# Substitutions in an antibody Fv against a Prevotellaceae sorting domain

The binder covers several strands and a connecting loop on a Por secretion system C-terminal sorting domain protein from Prevotellaceae. This surface mixes hydrophobic side chains with lysines, small polar residues and accessible backbone.

Target sequence: MNEIPKSNEAEISFSQNILRITGGVGQVVYIYNVTGVCVMSMRVDSNDKRFDLNLHRGCYIVKVGKTVRKISVY

Starting Fv: VH: DVQLVESGGGLVQPGGSRKLSCAASGFTISDYAMHWVRQAPEMGLEWVAYISALFGFTYYGDTVKGRFTISRDNPKNTLFLQMTSLRSEDTAMYYCARKLSKDFLVNRQMAYWGQGTSVTVSS VL: NIMLTQSPSSLAVSAGERVTMSCKSTQSLFNIYDKKNYLAWYQQKPGQSPKLLIYWASTRHSGVPDRFTGSGSGTDFTLTINSVQPEDLAVYYCHQLLDGFTFGGGTKLEIK

HC and LC denote the Fv's heavy and light chains, numbered sequentially along each chain. All structures, and all judgments of whether binding rises, falls or holds, come from computation rather than measurement.

At the start, HC CDR-H2 covers target Val34, Thr35, Cys59, Ile61 and Lys70, while CDR-H3 reaches Tyr32, Gly36, Lys63 and Val68. LC CDR-L1 follows target Val37 through Ser41, and CDR-L3 touches Thr35. Each candidate is built on and compared with the baseline, the best design so far.

## Candidate 1

HC A53N with LC Y33H/D34T leaves predicted affinity about the same. LC His33 keeps the tyrosine's packing on target Cys38, Val39 and Met40, still hydrogen-bonds to Ser41, and adds a bond to the Val39 backbone. LC Thr34 only grazes target Cys38, where the aspartate packs, and HC position 53 has no steady contact either way. Small gains and losses may cancel. The baseline stays.

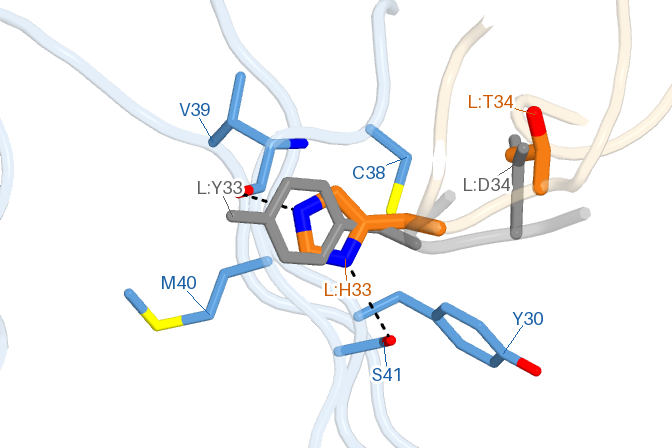
LC Y33H/D34T beside target Tyr30 and Cys38 through Ser41, with old side chains gray, new ones orange and target residues blue. Here and below, any dashes link polar atoms that lie close in one sampled model; the text goes by what most predictions agree on, which may be fewer bonds.

## Candidate 2

HC F55N with LC D34M is predicted to bind far more weakly. In the baseline, HC Phe55 in CDR-H2 lies against target Ile61 and Lys70, and LC Asp34 against Cys38. The candidate cannot be placed reliably, so its contacts are unknown and neither substitution can be singled out. Both are dropped.

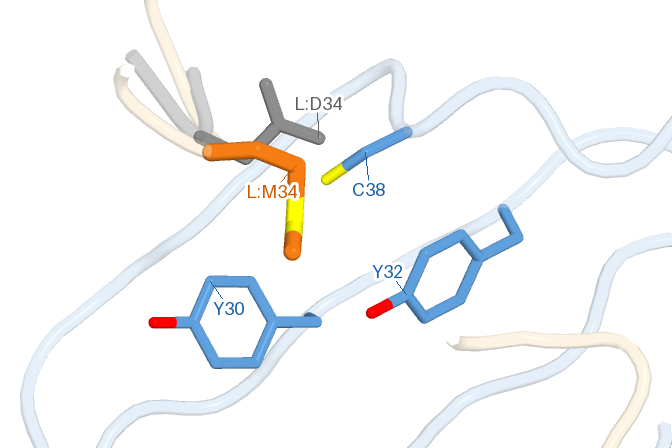
LC D34M with target Tyr30, Tyr32 and Cys38.

## Candidate 3

With HC L105F, predicted affinity increases. The CDR-H3 leucine touches target Tyr32 and Lys63; phenylalanine keeps these and extends to Ile61 and Val68. Its broad ring probably suits this patch of aromatic and aliphatic carbon, which includes the lysine's stem. Elsewhere, HC Leu54 reaches target Ile61 and HC Arg108 hydrogen-bonds to Thr35, while LC Asp34 leaves Cys38. This becomes the baseline.

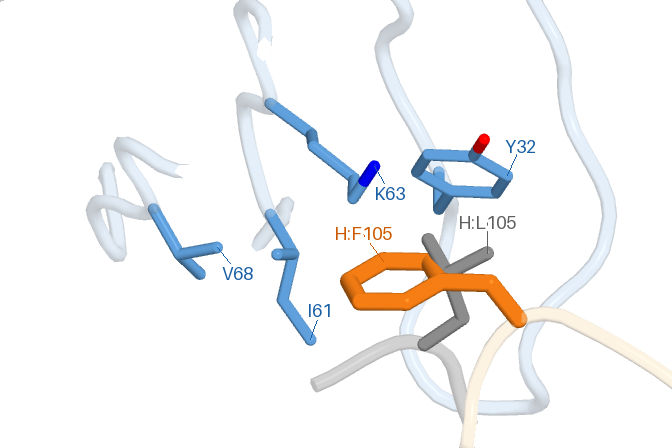
HC L105F among target Tyr32, Ile61, Lys63 and Val68.

## Candidate 4

HC A53S/G56S is computed to be favorable. Neither CDR-H2 position touches the target steadily before or after, so contacts do not explain the gain. The serines might influence the loop's shape. Both are carried forward.

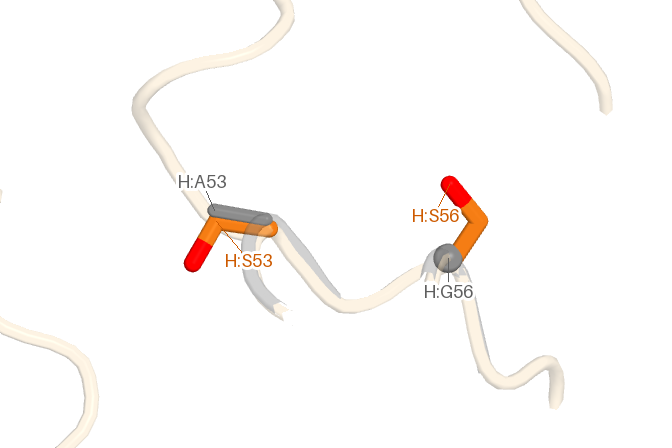
HC A53S/G56S, with no target residue near enough to be drawn.

## Candidate 5

HC F105I/M110L is predicted to destabilize the complex. HC Ile105 retains target Tyr32 but gives up Ile61, Lys63 and Val68, while HC position 110 stays out of contact. New backbone hydrogen bonds, from HC Arg108 to target Gly36 and LC Tyr33 to Val39, apparently do not compensate. The baseline holds.

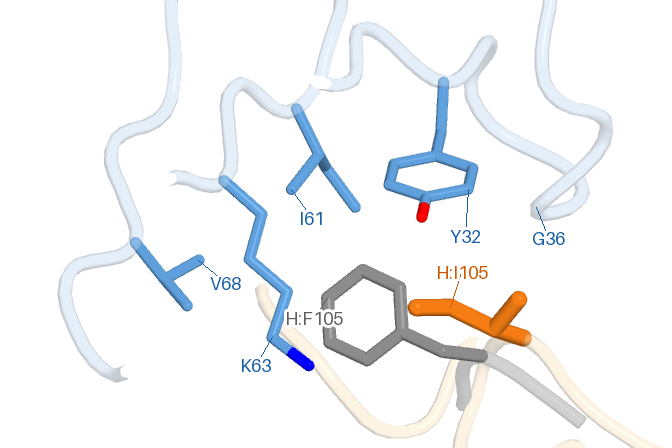
HC F105I with target Tyr32, Gly36, Ile61, Lys63 and Val68.

## Candidate 6

Predicted affinity decreases sharply with HC F105L/R108W and LC Y38A. HC Leu105 reaches only target Tyr32. HC Arg108 packs along target Thr35 and Gly36 and hydrogen-bonds to Thr35, whereas tryptophan finds no lasting contact. LC Ala38 loses the tyrosine's packing on target Val37. The strand patch and loop both lose coverage, though each substitution's share is unknown. None is kept.

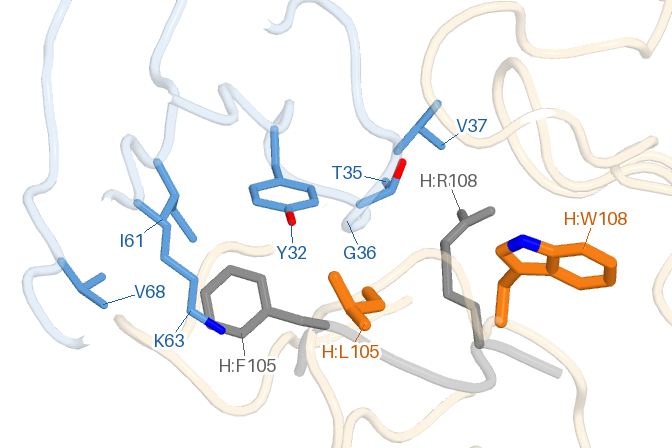
HC F105L/R108W with target Tyr32, Thr35 through Val37, Ile61, Lys63 and Val68.

## Candidate 7

HC F105I alone is computed to be unfavorable. Again only the contact with target Tyr32 survives, and HC Leu54 also leaves Ile61. The isoleucine is therefore enough to produce a loss like candidate 5's. Shorter and branched near the backbone, it seems unable to span the patch. HC Phe105 remains.

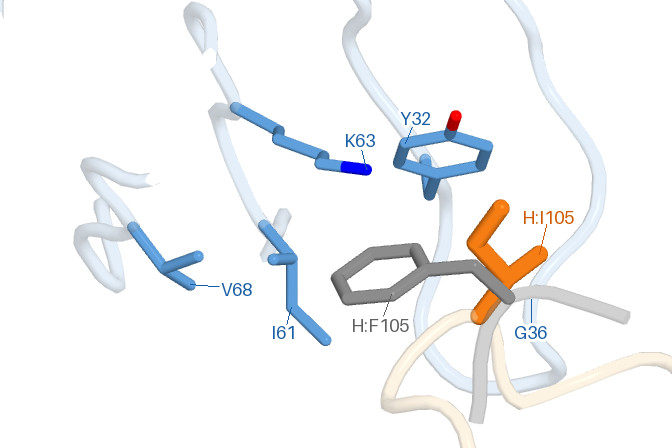
HC F105I beside target Tyr32, Gly36, Ile61, Lys63 and Val68.

## Candidate 8

HC Y59N with LC N31F is predicted to destabilize the complex substantially. HC Asn59 still touches target Thr35. LC Phe31 packs on target Val37, Cys38 and Val39, but cannot make the asparagine's hydrogen bond to the Cys38 backbone. Covering that backbone without a polar partner may be costly, although the smaller HC side chain could also contribute. The pair is discarded.

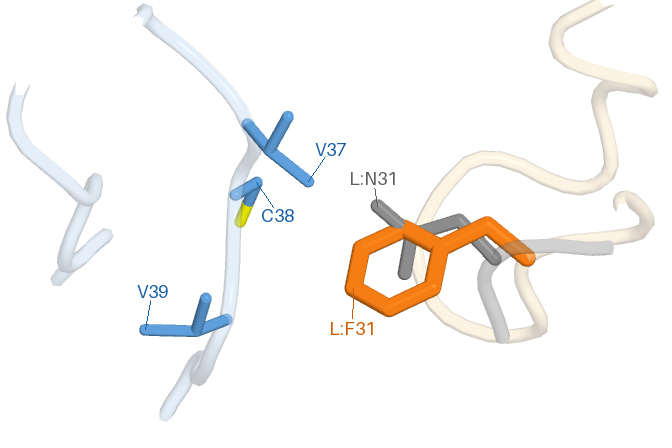
LC N31F against target Val37, Cys38 and Val39.

## Candidate 9

HC F55S with LC Y33D/L97V is computed to be strongly unfavorable. In the baseline, HC Phe55 contacts target Ile61 and Lys70, LC Tyr33 lies along Cys38 through Ser41, and LC Leu97 brushes Val37. No dependable binding mode emerges for the candidate. A short, charged aspartate may cover the tyrosine's largely nonpolar site poorly, but the cause is not isolated. The baseline stands.

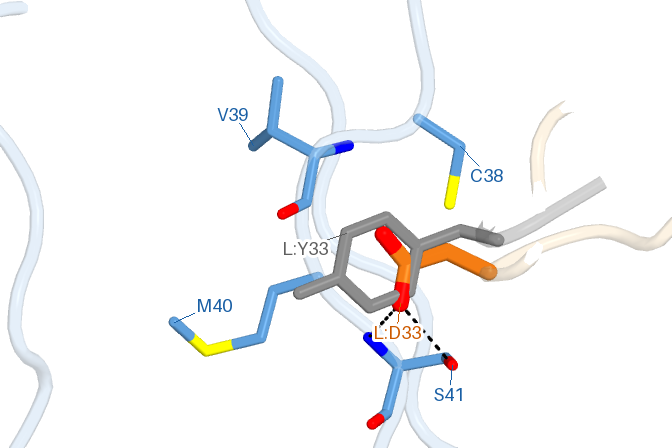
LC Y33D with target Cys38, Val39, Met40 and Ser41.

## Candidate 10

For HC F104T/F105Y with LC F101Y, predicted affinity decreases steeply. The baseline's HC Phe104 touches target Gly36 and Ile61, HC Phe105 covers the Tyr32 patch, and LC Phe101 meets Thr35. Each replacement introduces a hydroxyl, which could be costly to bury, but the new complex is too uncertain to show this. The phenylalanines stay.

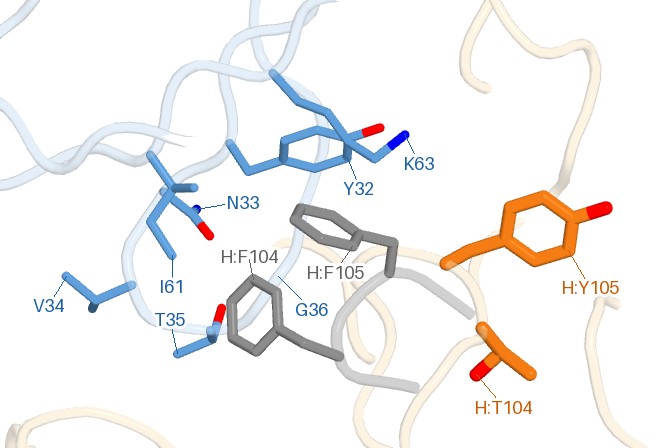
HC F104T/F105Y laid onto the baseline's pose, near target Tyr32 through Gly36, Ile61 and Lys63.

## Candidate 11

HC A33S/F55S with LC D99K is predicted to bind more tightly. HC Ser55 touches target Cys59 instead of Ile61 and Lys70, while HC position 33 and LC position 99 remain without steady contacts.

CDR-H2 engages differently. HC Phe57 leaves target Cys59, Ile61 and Lys70 and gains Thr35, HC Leu54 gains Val34, and HC Ser52 hydrogen-bonds to the Val34 backbone. The smaller residue may permit this shift, though credit belongs to the combination. Evidently HC F55S, also present in candidate 9, can be accommodated. This is the new baseline.

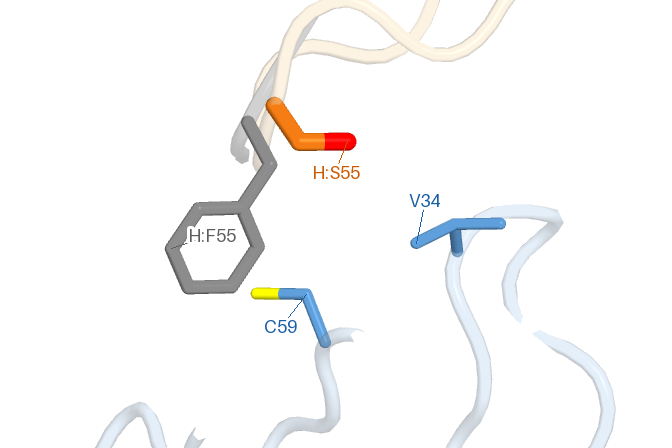
HC F55S near target Val34 and Cys59, with the old binder laid onto the new pose.

## Candidate 12

HC S52G/S55Y with LC Y33K is predicted to bind more weakly. HC Tyr55 packs on target Ile61, Arg69 and Lys70 and bonds to the Lys70 backbone, but HC Gly52 loses the bond to Val34. HC Phe57 returns to its earlier partners, suggesting that the CDR-H2 shift is undone. LC Lys33 preserves packing on target Cys38 through Met40 but loses the Ser41 bond. The baseline is retained.

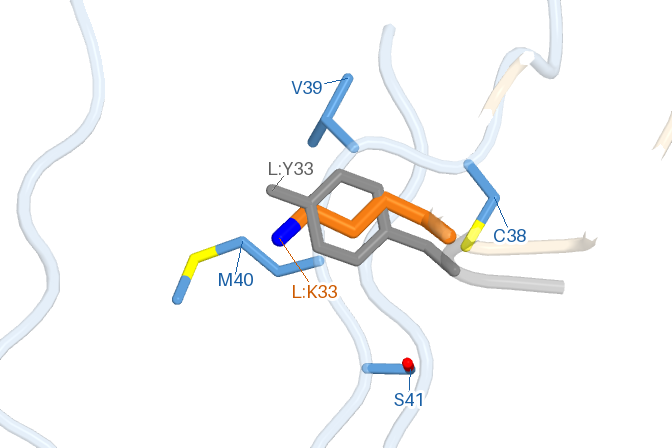
LC Y33K alongside target Cys38 through Ser41.

## Candidate 13

LC F101I is computed to be highly unfavorable. The CDR-L3 phenylalanine rests on target Thr35, while isoleucine makes no steady contact. HC Phe57 also loses target Thr35, and HC Ser52 loses its bond to Val34. Because a single substitution does all this, the ring probably helps seat the target loop against both chains. LC Phe101 is kept.

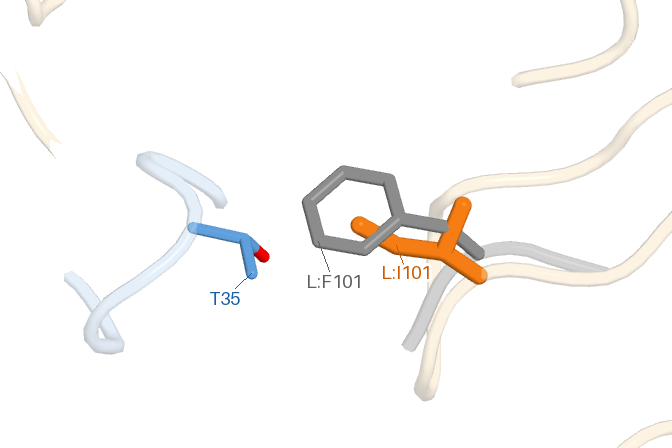
LC F101I at target Thr35, with the old binder laid onto the new pose.

## Candidate 14

HC R108Q with LC Y33H is computed to be roughly neutral. HC Gln108 still touches target Gly36 but lacks the arginine's bond to its backbone, and HC Phe105 loses Ile61. LC His33 preserves the tyrosine's contacts and, as in candidate 1, adds a bond to the target Val39 backbone, perhaps offsetting those losses. The baseline is unchanged.

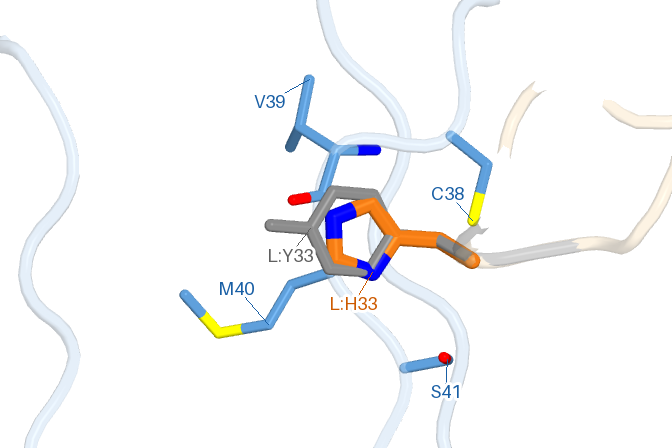
LC Y33H next to target Cys38, Val39, Met40 and Ser41.

## Candidate 15

HC L54Y/F104V with LC Y33K is predicted to bind much more weakly. HC Tyr54 keeps the leucine's contacts with target Val34, Ile61 and Lys70, loses Cys59, and bonds to the Asn33 and Val34 backbone. HC position 104 barely reaches the target either way, and LC Lys33 loses target Met40. The HC Ser52 bond to target Val34 and LC Phe101 contact with Thr35 also vanish, echoing candidate 13 and suggesting a poorly seated loop. The substitutions are set aside.

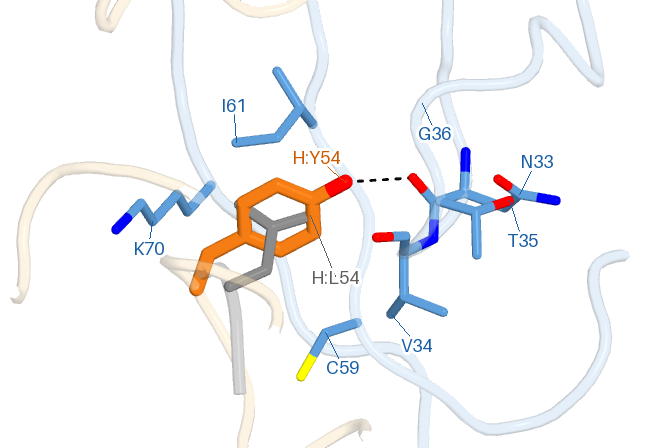
HC L54Y with target Asn33 through Gly36, Cys59, Ile61 and Lys70.

## The best design

Candidate 11 is the best overall, carrying HC A33S/A53S/F55S/G56S/L105F and LC D99K. It is predicted to bind far more tightly than the starting Fv, with a confidently modelled interface.

Final Fv: VH: DVQLVESGGGLVQPGGSRKLSCAASGFTISDYSMHWVRQAPEMGLEWVAYISSLSSFTYYGDTVKGRFTISRDNPKNTLFLQMTSLRSEDTAMYYCARKLSKDFFVNRQMAYWGQGTSVTVSS VL: NIMLTQSPSSLAVSAGERVTMSCKSTQSLFNIYDKKNYLAWYQQKPGQSPKLLIYWASTRHSGVPDRFTGSGSGTDFTLTINSVQPEDLAVYYCHQLLKGFTFGGGTKLEIK

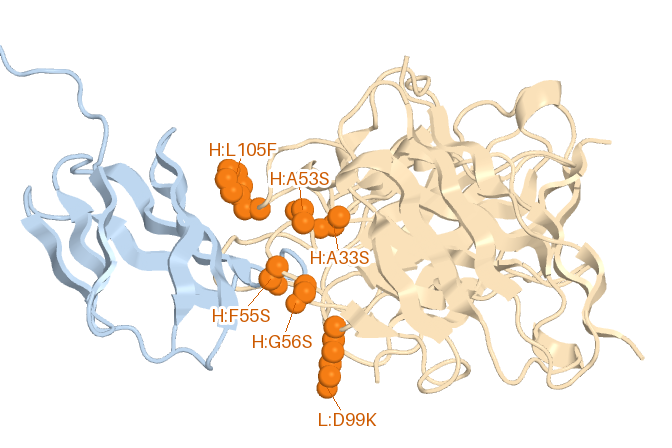
The final complex, target pale blue and binder pale orange, with side chains that differ from the start as orange spheres.

## What this target wants

The clearest predicted preferences are for phenylalanine at HC 105, spanning target Tyr32, Ile61, Lys63 and Val68, and at LC 101, against Thr35. Isoleucine fares worse at both, as does leucine at HC 105.

Other preferences come from combined substitutions and are less certain. The predictions favor HC Leu54 over target Val34, Cys59, Ile61 and Lys70, with a small HC Ser55 alongside. They also favor polar partners for the target's backbone: HC Ser52 at Val34 and LC Asn31 at Cys38. HC Tyr50 and LC Tyr38 bond to those same respective sites in the final model. At LC 33, a tyrosine or histidine ring suits target Cys38 through Ser41, while aspartate and lysine appear only in candidates predicted to be weaker. Arginine or glutamine at HC 108 stays against target Gly36, which tryptophan does not.

Above all, the predictions argue against disturbing the grip on the target's Val34 to Cys38 loop, even in exchange for new contacts nearby.